Biochemist: The target is a YgiT-type zinc finger domain-containing protein from Ignavibacteria: MECLKCYNDMYLHYVELKIEREDYNLELKKIPGYVCTECKETYIEEDEMSKIFETVEGLDKNINNIKQKKL

The starting binder is a nanobody, numbered sequentially along its chain: QVQLQESGGGLVQSGGSLRLSCAASRNIRDFTHFGWYRQAPGNQRELVASINSGDGTHYVDSVKGRFTISRDIAENTVYLQMNSLNPEDTAVYYCKGLIPYGSVSIEYWGKGTQVTVSS

This is the structural model for those sequences.
């Protein structure tokens, strides 16, 4: 399957996903993804991202609830 | 949730034309790239054409001059105009979109639309 940026082959490998949020940074290691052999662009399929979205959404919600406590 | 939905496939005679549509449930300006891929029976899915956020396009040699990828922001849709079709173009055609997220991009695929070209 070809990369949309440089049109070279992609291969399935483990990638690192880094997400910067207002109140935290999240680093996930060894996520299955596709890596371009030439430009090294990394893609994760939507199905695999769905659990990551749920995790981030839950963290944001819980942190916002914590922040509602008056000091 | 992002969804891509292809339409416009069907049966067409050799030399004919079809236009495929890929409707997005999210503003197509949020995608850095769209691509059309195809998969014929017994083959791997292969890139056909791509378009980037600046309307730069790429085509594989087998479709150059016959196929045109385009996008319409107002209709929130990506198109593949296919002219001078031949039986070797018979395949399921898939739309793919990329959205940046953190240190990676997320791949979104449509479910595909069948194109059958009779001799």
């Amino acid at each position: 399957m070809e990369c949309l940026k440089c049109y070279n082959d992609m291969y399935l490998h483990y990638v690192e996903l880094k997400i910067e949020r207002e109140d935290y940074n999240l680093e996930l290691k060894k996520i299955p993804g596709y890596v371009c052999t030439e430009c090294k662009e990394t893609y994760i399929e939507e199905d695999e991202m769905s659990k990551i979205f749920e995790t981030v959404e839950g963290l944001d919600k819980n942190i916002n609830n914590i922040k509602q406590k008056k000091l | 949730q992002v969804q891509l939905q292809e339409s416009g496939g069907g049966l067409v005679q050799s030399g004919g034309s079809l236009r495929l549509s890929c409707a997005a449930s999210r503003n197509i300006r949020d995608f850095t790239h769209f691509g059309w891929y195809r998969q014929a029976p017994g083959n791997q899915r292969e890139l056909v054409a791509s378009i980037n956020s600046g309307d730069g396009t790429h085509y594989v040699d087998s479709v150059k001059g016959r196929f045109t990828i385009s996008r319409d922001i107002a209709e929130n849709t990506v198109y593949l105009q296919m002219n001078s079709l031949n039986p070797e173009d018979t395949a399921v055609y898939y739309c793919k979109g990329l959205i940046p997220y953190g240190s990676v991009s997320i791949e979104y695929w449509g479910k595909g639309t069948q194109v059958t070209v009779s001799s």

Structural biologist: Every structure and outcome here is a model's prediction, plausible but unverified by measurement.

Biochemist: In the binder's CDR3, Tyr101 rests on the target's Ile19, Met49 and Phe53. Ser105 lies against target Tyr43 and pairs backbones with Thr42 and Ile44. After Tyr101Ala and Ser105Phe, does the binder hold on more or less avidly?

Structural biologist: Far less avidly, the model suggests, and no reliable pose emerges. Alanine may leave a hydrophobic patch uncovered, and phenylalanine may crowd the paired strands, but their effects can't be separated.

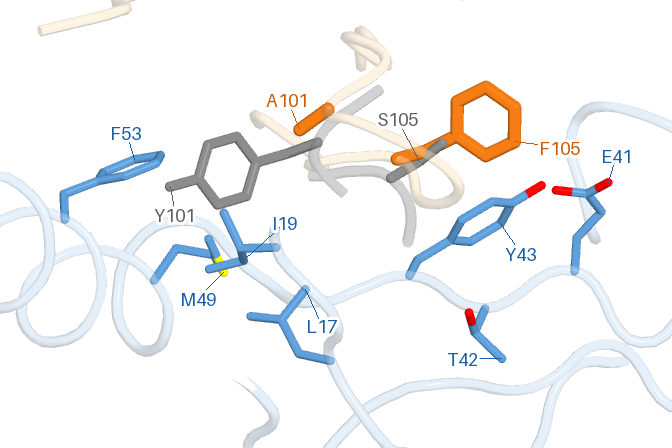
Tyr101Ala and Ser105Phe laid onto the earlier pose near target Ile19, Tyr43, Met49 and Phe53, with old side chains gray, new ones orange and target residues blue. In every panel, a dashed line is a polar contact in that particular model; only those that persist from model to model count as bonds in the text.

Biochemist: Is binding lost with Tyr101Asp and Gly102Ser? The tyrosine covers that patch, while the glycine only brushes target Lys18.

Structural biologist: Yes, predicted binding declines. Asp101 keeps only the target's Phe53, and Ser102 grazes Leu17, Lys18 and Ile19. A short, charged side chain probably suits this greasy surface poorly, though the serine may contribute.

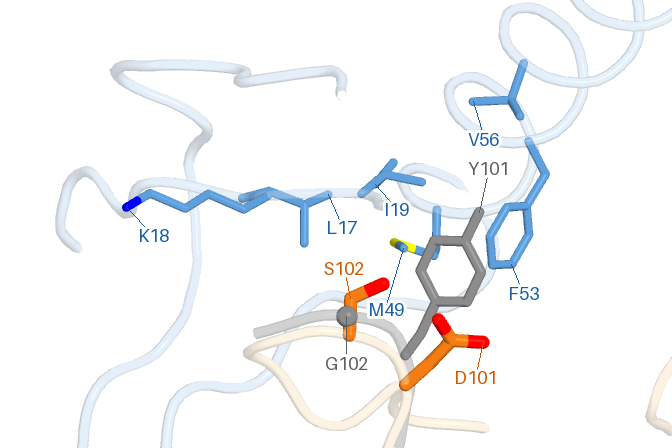
Tyr101Asp and Gly102Ser beside target Leu17, Lys18, Ile19, Met49 and Phe53.

Biochemist: His33 in CDR1 sits against target Leu4. What would you expect His33Tyr to do?

Structural biologist: Probably weaken binding. Tyr33 reaches both Leu4 and Lys5 on the target, and binder Ser103 now leans on target Lys18. The added contacts don't explain the decline.

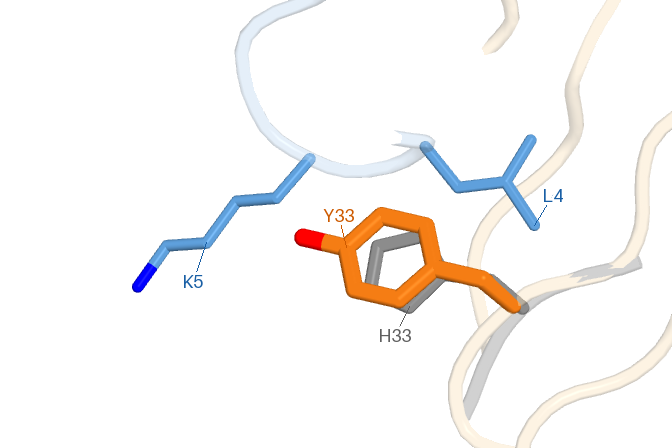
His33Tyr beside target Leu4 and Lys5.

Biochemist: Neither Gly54 in CDR2 nor Pro100 in CDR3 touches the target consistently. If the incumbent, our best design so far, acquires Gly54Arg and Pro100Arg, which way does binding move?

Structural biologist: Upward, the model predicts, so this variant becomes the incumbent. Neither arginine makes a stable contact, but binder Ser103 gains a backbone hydrogen bond to target Thr42, and Ser105 a hydrogen bond to target Lys5. Removing proline might let the loop settle, or positive charge might suit the acidic target. Neither edit can be credited alone.

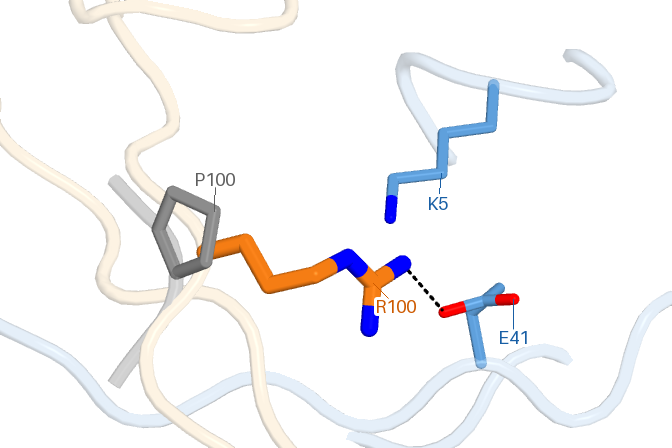
Pro100Arg near target Lys5 and Glu41.

Biochemist: Ser50 in CDR2 just grazes the target's Leu4 and Tyr7. Does Ser50Thr compromise binding relative to the incumbent?

Structural biologist: Yes, in the prediction it does. Thr50 presses more fully against both residues, so perhaps its extra methyl group crowds an already snug spot.

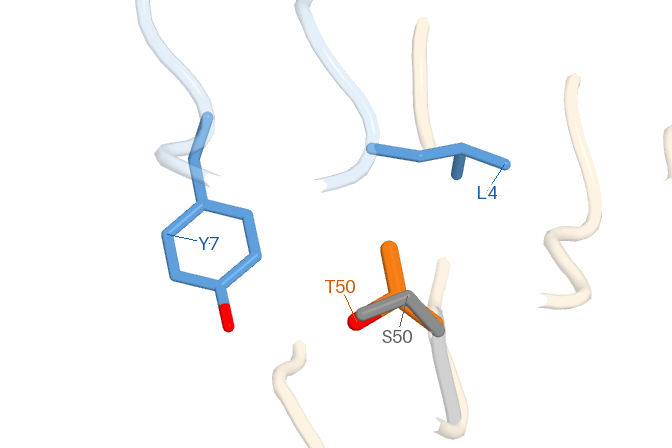
Ser50Thr beside target Leu4 and Tyr7.

Biochemist: Thr32 in CDR1 has no lasting contact with the target. Is Thr32Gln worth it?

Structural biologist: Probably not. Binding is predicted to fall sharply, and the binder can't be placed with confidence. The contacts offer no explanation, though threonine may help shape the loop.

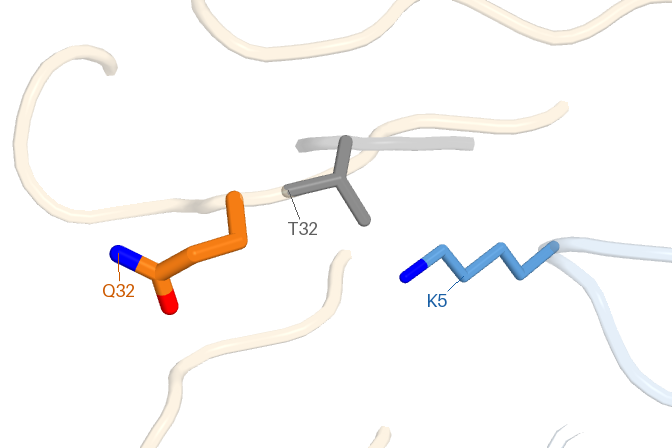
Thr32Gln with target Lys5.

Biochemist: The incumbent's Arg100 has no regular partner on the target. After Arg100His, is binding more or less avid?

Structural biologist: Apparently neither; predicted binding is about unchanged. Histidine finds no regular partner either, which suggests that a full positive charge isn't essential here. The incumbent keeps arginine.

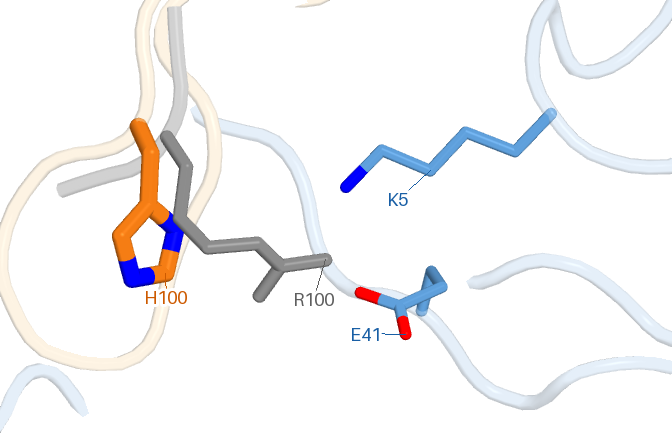
Arg100His near target Lys5 and Glu41.

Biochemist: Gly35 in CDR1 lightly touches target Leu4. Ser103 in CDR3 hydrogen-bonds to the backbone of target Glu16 and, through its own backbone, to Thr42. Is binding lost with Gly35Leu and Ser103Thr?

Structural biologist: Yes, a steep decline is predicted, with no trustworthy pose. Leucine may take up room that the target's Leu4 needs, or threonine's branch may disturb those bonds. Either could be responsible.

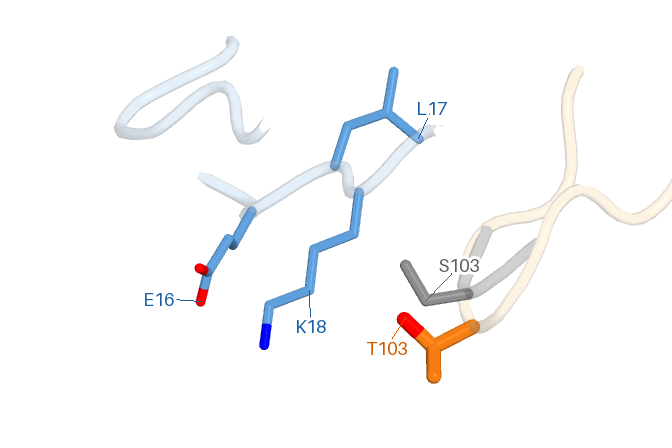
Ser103Thr beside target Glu16, Leu17 and Lys18.

Biochemist: Phe34 in CDR1 skims target Leu4, and the incumbent's Tyr101 covers target Leu17, Ile19, Met49 and Phe53. What do you expect from Phe34Ile with Tyr101Leu?

Structural biologist: Probably much weaker binding. Ile34 still skims Leu4, but Leu101 reaches only Phe53. The hydrogen bonds from binder Ser103 to target Glu16 and from Ser105 to target Lys5 disappear. Leucine seems too short to span the patch, although replacing Phe34 could also unsettle the nanobody's core.

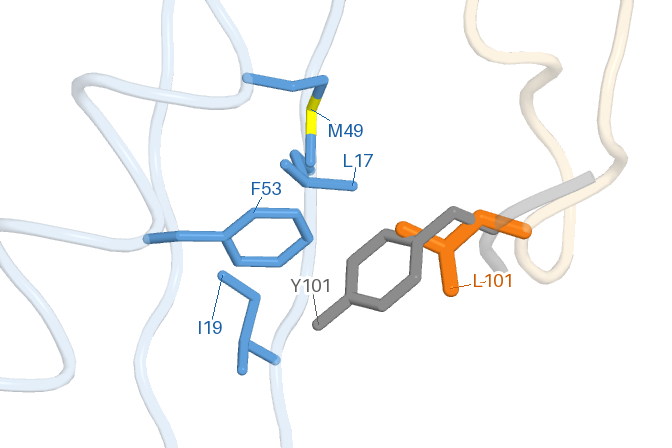
Tyr101Leu beside target Leu17, Ile19, Met49 and Phe53.

Biochemist: Leu98 in CDR3 nestles against the target's Leu4, Lys5 and Tyr43. If the incumbent acquires Leu98Arg, where does binding go?

Structural biologist: Far downward, the model predicts, and it settles on no convincing pose. Arginine would probably put a bulky positive group into a largely nonpolar contact, next to the target's positive Lys5.

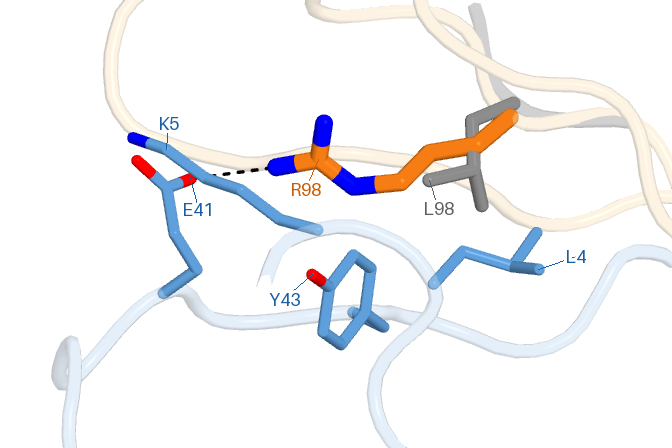
Leu98Arg among target Leu4, Lys5, Glu41 and Tyr43.

Biochemist: Does Leu98Ala, at that same contact, compromise binding?

Structural biologist: Yes, predicted binding drops, though less than with arginine. Ala98 only brushes target Leu4 and Tyr43. Binder Ser103 loses its bonds to target Glu16 and Thr42, and Ser105 trades target Lys5 for Glu41. Leucine's bulk probably fills a gap and steadies the rest of the loop.

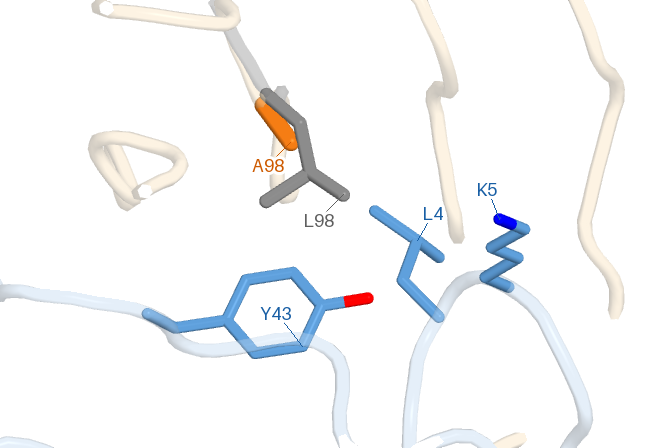
Leu98Ala beside target Leu4, Lys5 and Tyr43.

Biochemist: And Leu98Asn, facing the same target residues: worth it?

Structural biologist: Probably not. A large fall is predicted, with no dependable pose. Asparagine is close to leucine in size but polar. Taken together, these variants suggest that shrinking this side chain is costly and burying a polar group is costlier.

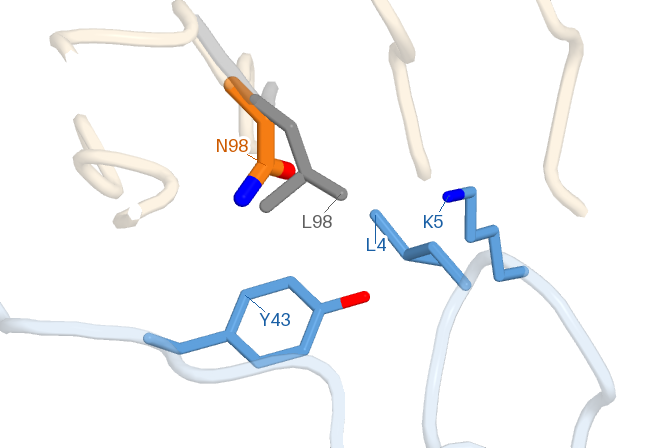
Leu98Asn beside target Leu4, Lys5 and Tyr43.

Biochemist: Back to Tyr101, spanning target Leu17, Ile19, Met49 and Phe53. After Tyr101Met alone, is binding more or less avid?

Structural biologist: Less avid, according to the model. Met101 retains only Phe53, and binder Ser103 lets go of the target's Glu16 backbone. Aspartate and leucine also reached only Phe53, so the patch seems to need a broad ring rather than just something hydrophobic.

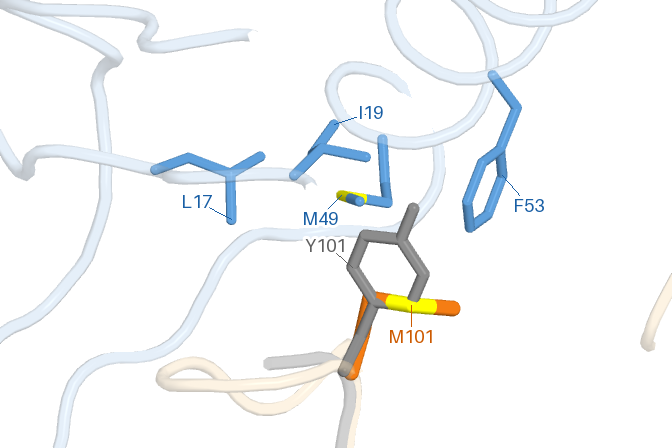
Tyr101Met beside target Leu17, Ile19, Met49 and Phe53.

Biochemist: Is binding lost when Tyr101Met comes with Ser105Val? Besides its backbone pairing and its contact with target Tyr43, the incumbent's Ser105 hydrogen-bonds to target Lys5.

Structural biologist: Yes, predicted binding declines heavily, further than with Tyr101Met alone. Met101 again holds only target Phe53. Val105 keeps the backbone pairing and lies against target Glu41 and Tyr43, but has no hydroxyl for Lys5. Binder Ser103 loses its bonds to both Glu16 and Thr42. The extra cost suggests that position 105 prefers a small polar side chain.

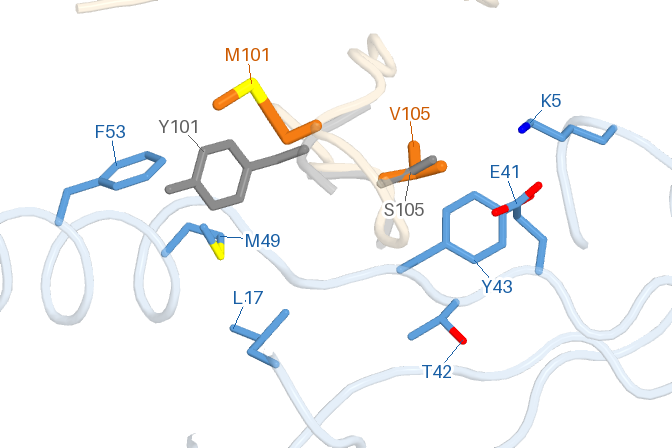
Tyr101Met and Ser105Val near target Lys5, Glu41, Tyr43, Met49 and Phe53.

Biochemist: Tyr108 in CDR3 leans on target Glu46, while Thr32 has no consistent contact. What should Thr32Gln with Tyr108Asn do?

Structural biologist: Probably weaken binding greatly, and no credible pose appears. Thr32Gln does that by itself, so this variant says little about Tyr108.

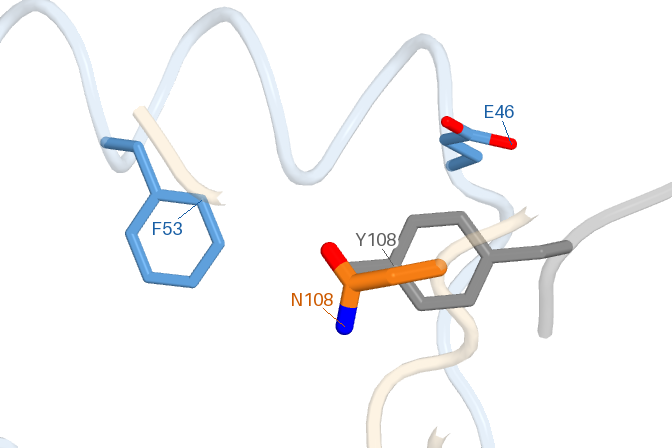
Tyr108Asn near target Glu46 and Phe53.

Biochemist: Glu107 in CDR3 pairs backbones with target Ile44 and Glu46, and lies against Tyr43 and the similarly charged Glu45. If the incumbent acquires Glu107Met, which way does binding move?

Structural biologist: Upward, the model predicts, making this the new incumbent. Met107 preserves the backbone pairing and both side-chain contacts, and also reaches target Tyr34. It probably helps by removing the repulsion from Glu45 while laying a flexible nonpolar chain against the tyrosines.

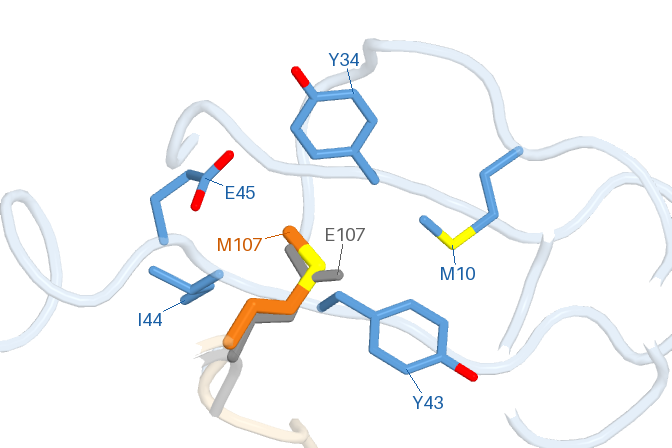
Glu107Met beside target Tyr34, Tyr43, Ile44 and Glu45.

Biochemist: Which design is best overall?

Structural biologist: That one, carrying Gly54Arg, Pro100Arg and Glu107Met. It has a confidently modelled interface and is predicted to bind far better than the start. Its sequence is: QVQLQESGGGLVQSGGSLRLSCAASRNIRDFTHFGWYRQAPGNQRELVASINSRDGTHYVDSVKGRFTISRDIAENTVYLQMNSLNPEDTAVYYCKGLIRYGSVSIMYWGKGTQVTVSS

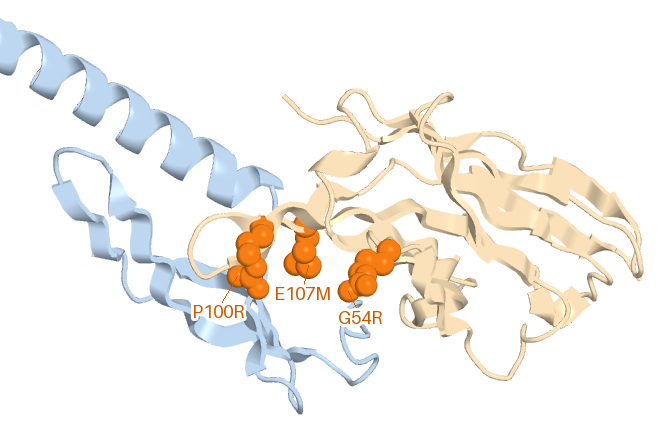
The final complex, with the target pale blue, the binder pale orange and side chains that differ from the start as orange spheres.

Biochemist: So what does this target want from a binder?

Structural biologist: The predictions favor a CDR3 that runs alongside the target's strand, with binder positions 105 and 107 pairing backbones with Thr42, Ile44 and Glu46. They favor serine at 105, bonding to target Lys5, and uncharged methionine over glutamate at 107, next to target Glu45. Position 101 appears to need a broad aromatic ring over target Ile19, Met49 and Phe53, and position 98 a leucine-sized hydrophobe against Leu4 and Tyr43.

Binder Val104 and Ile106 add nonpolar contacts, and framework Tyr37, Leu47 and Trp109 hold the target's N-terminal loop, though no variant probes them. Position 100 seems more tolerant: arginine forms a salt bridge with target Glu41 in the final model, despite nearby Lys5, but histidine does about as well in the earlier comparison.

The predictions argue against polar or undersized side chains at 98, trading away the ring at 101, and the larger replacements tried at 32, 33 and 50, even where they add contact with the target.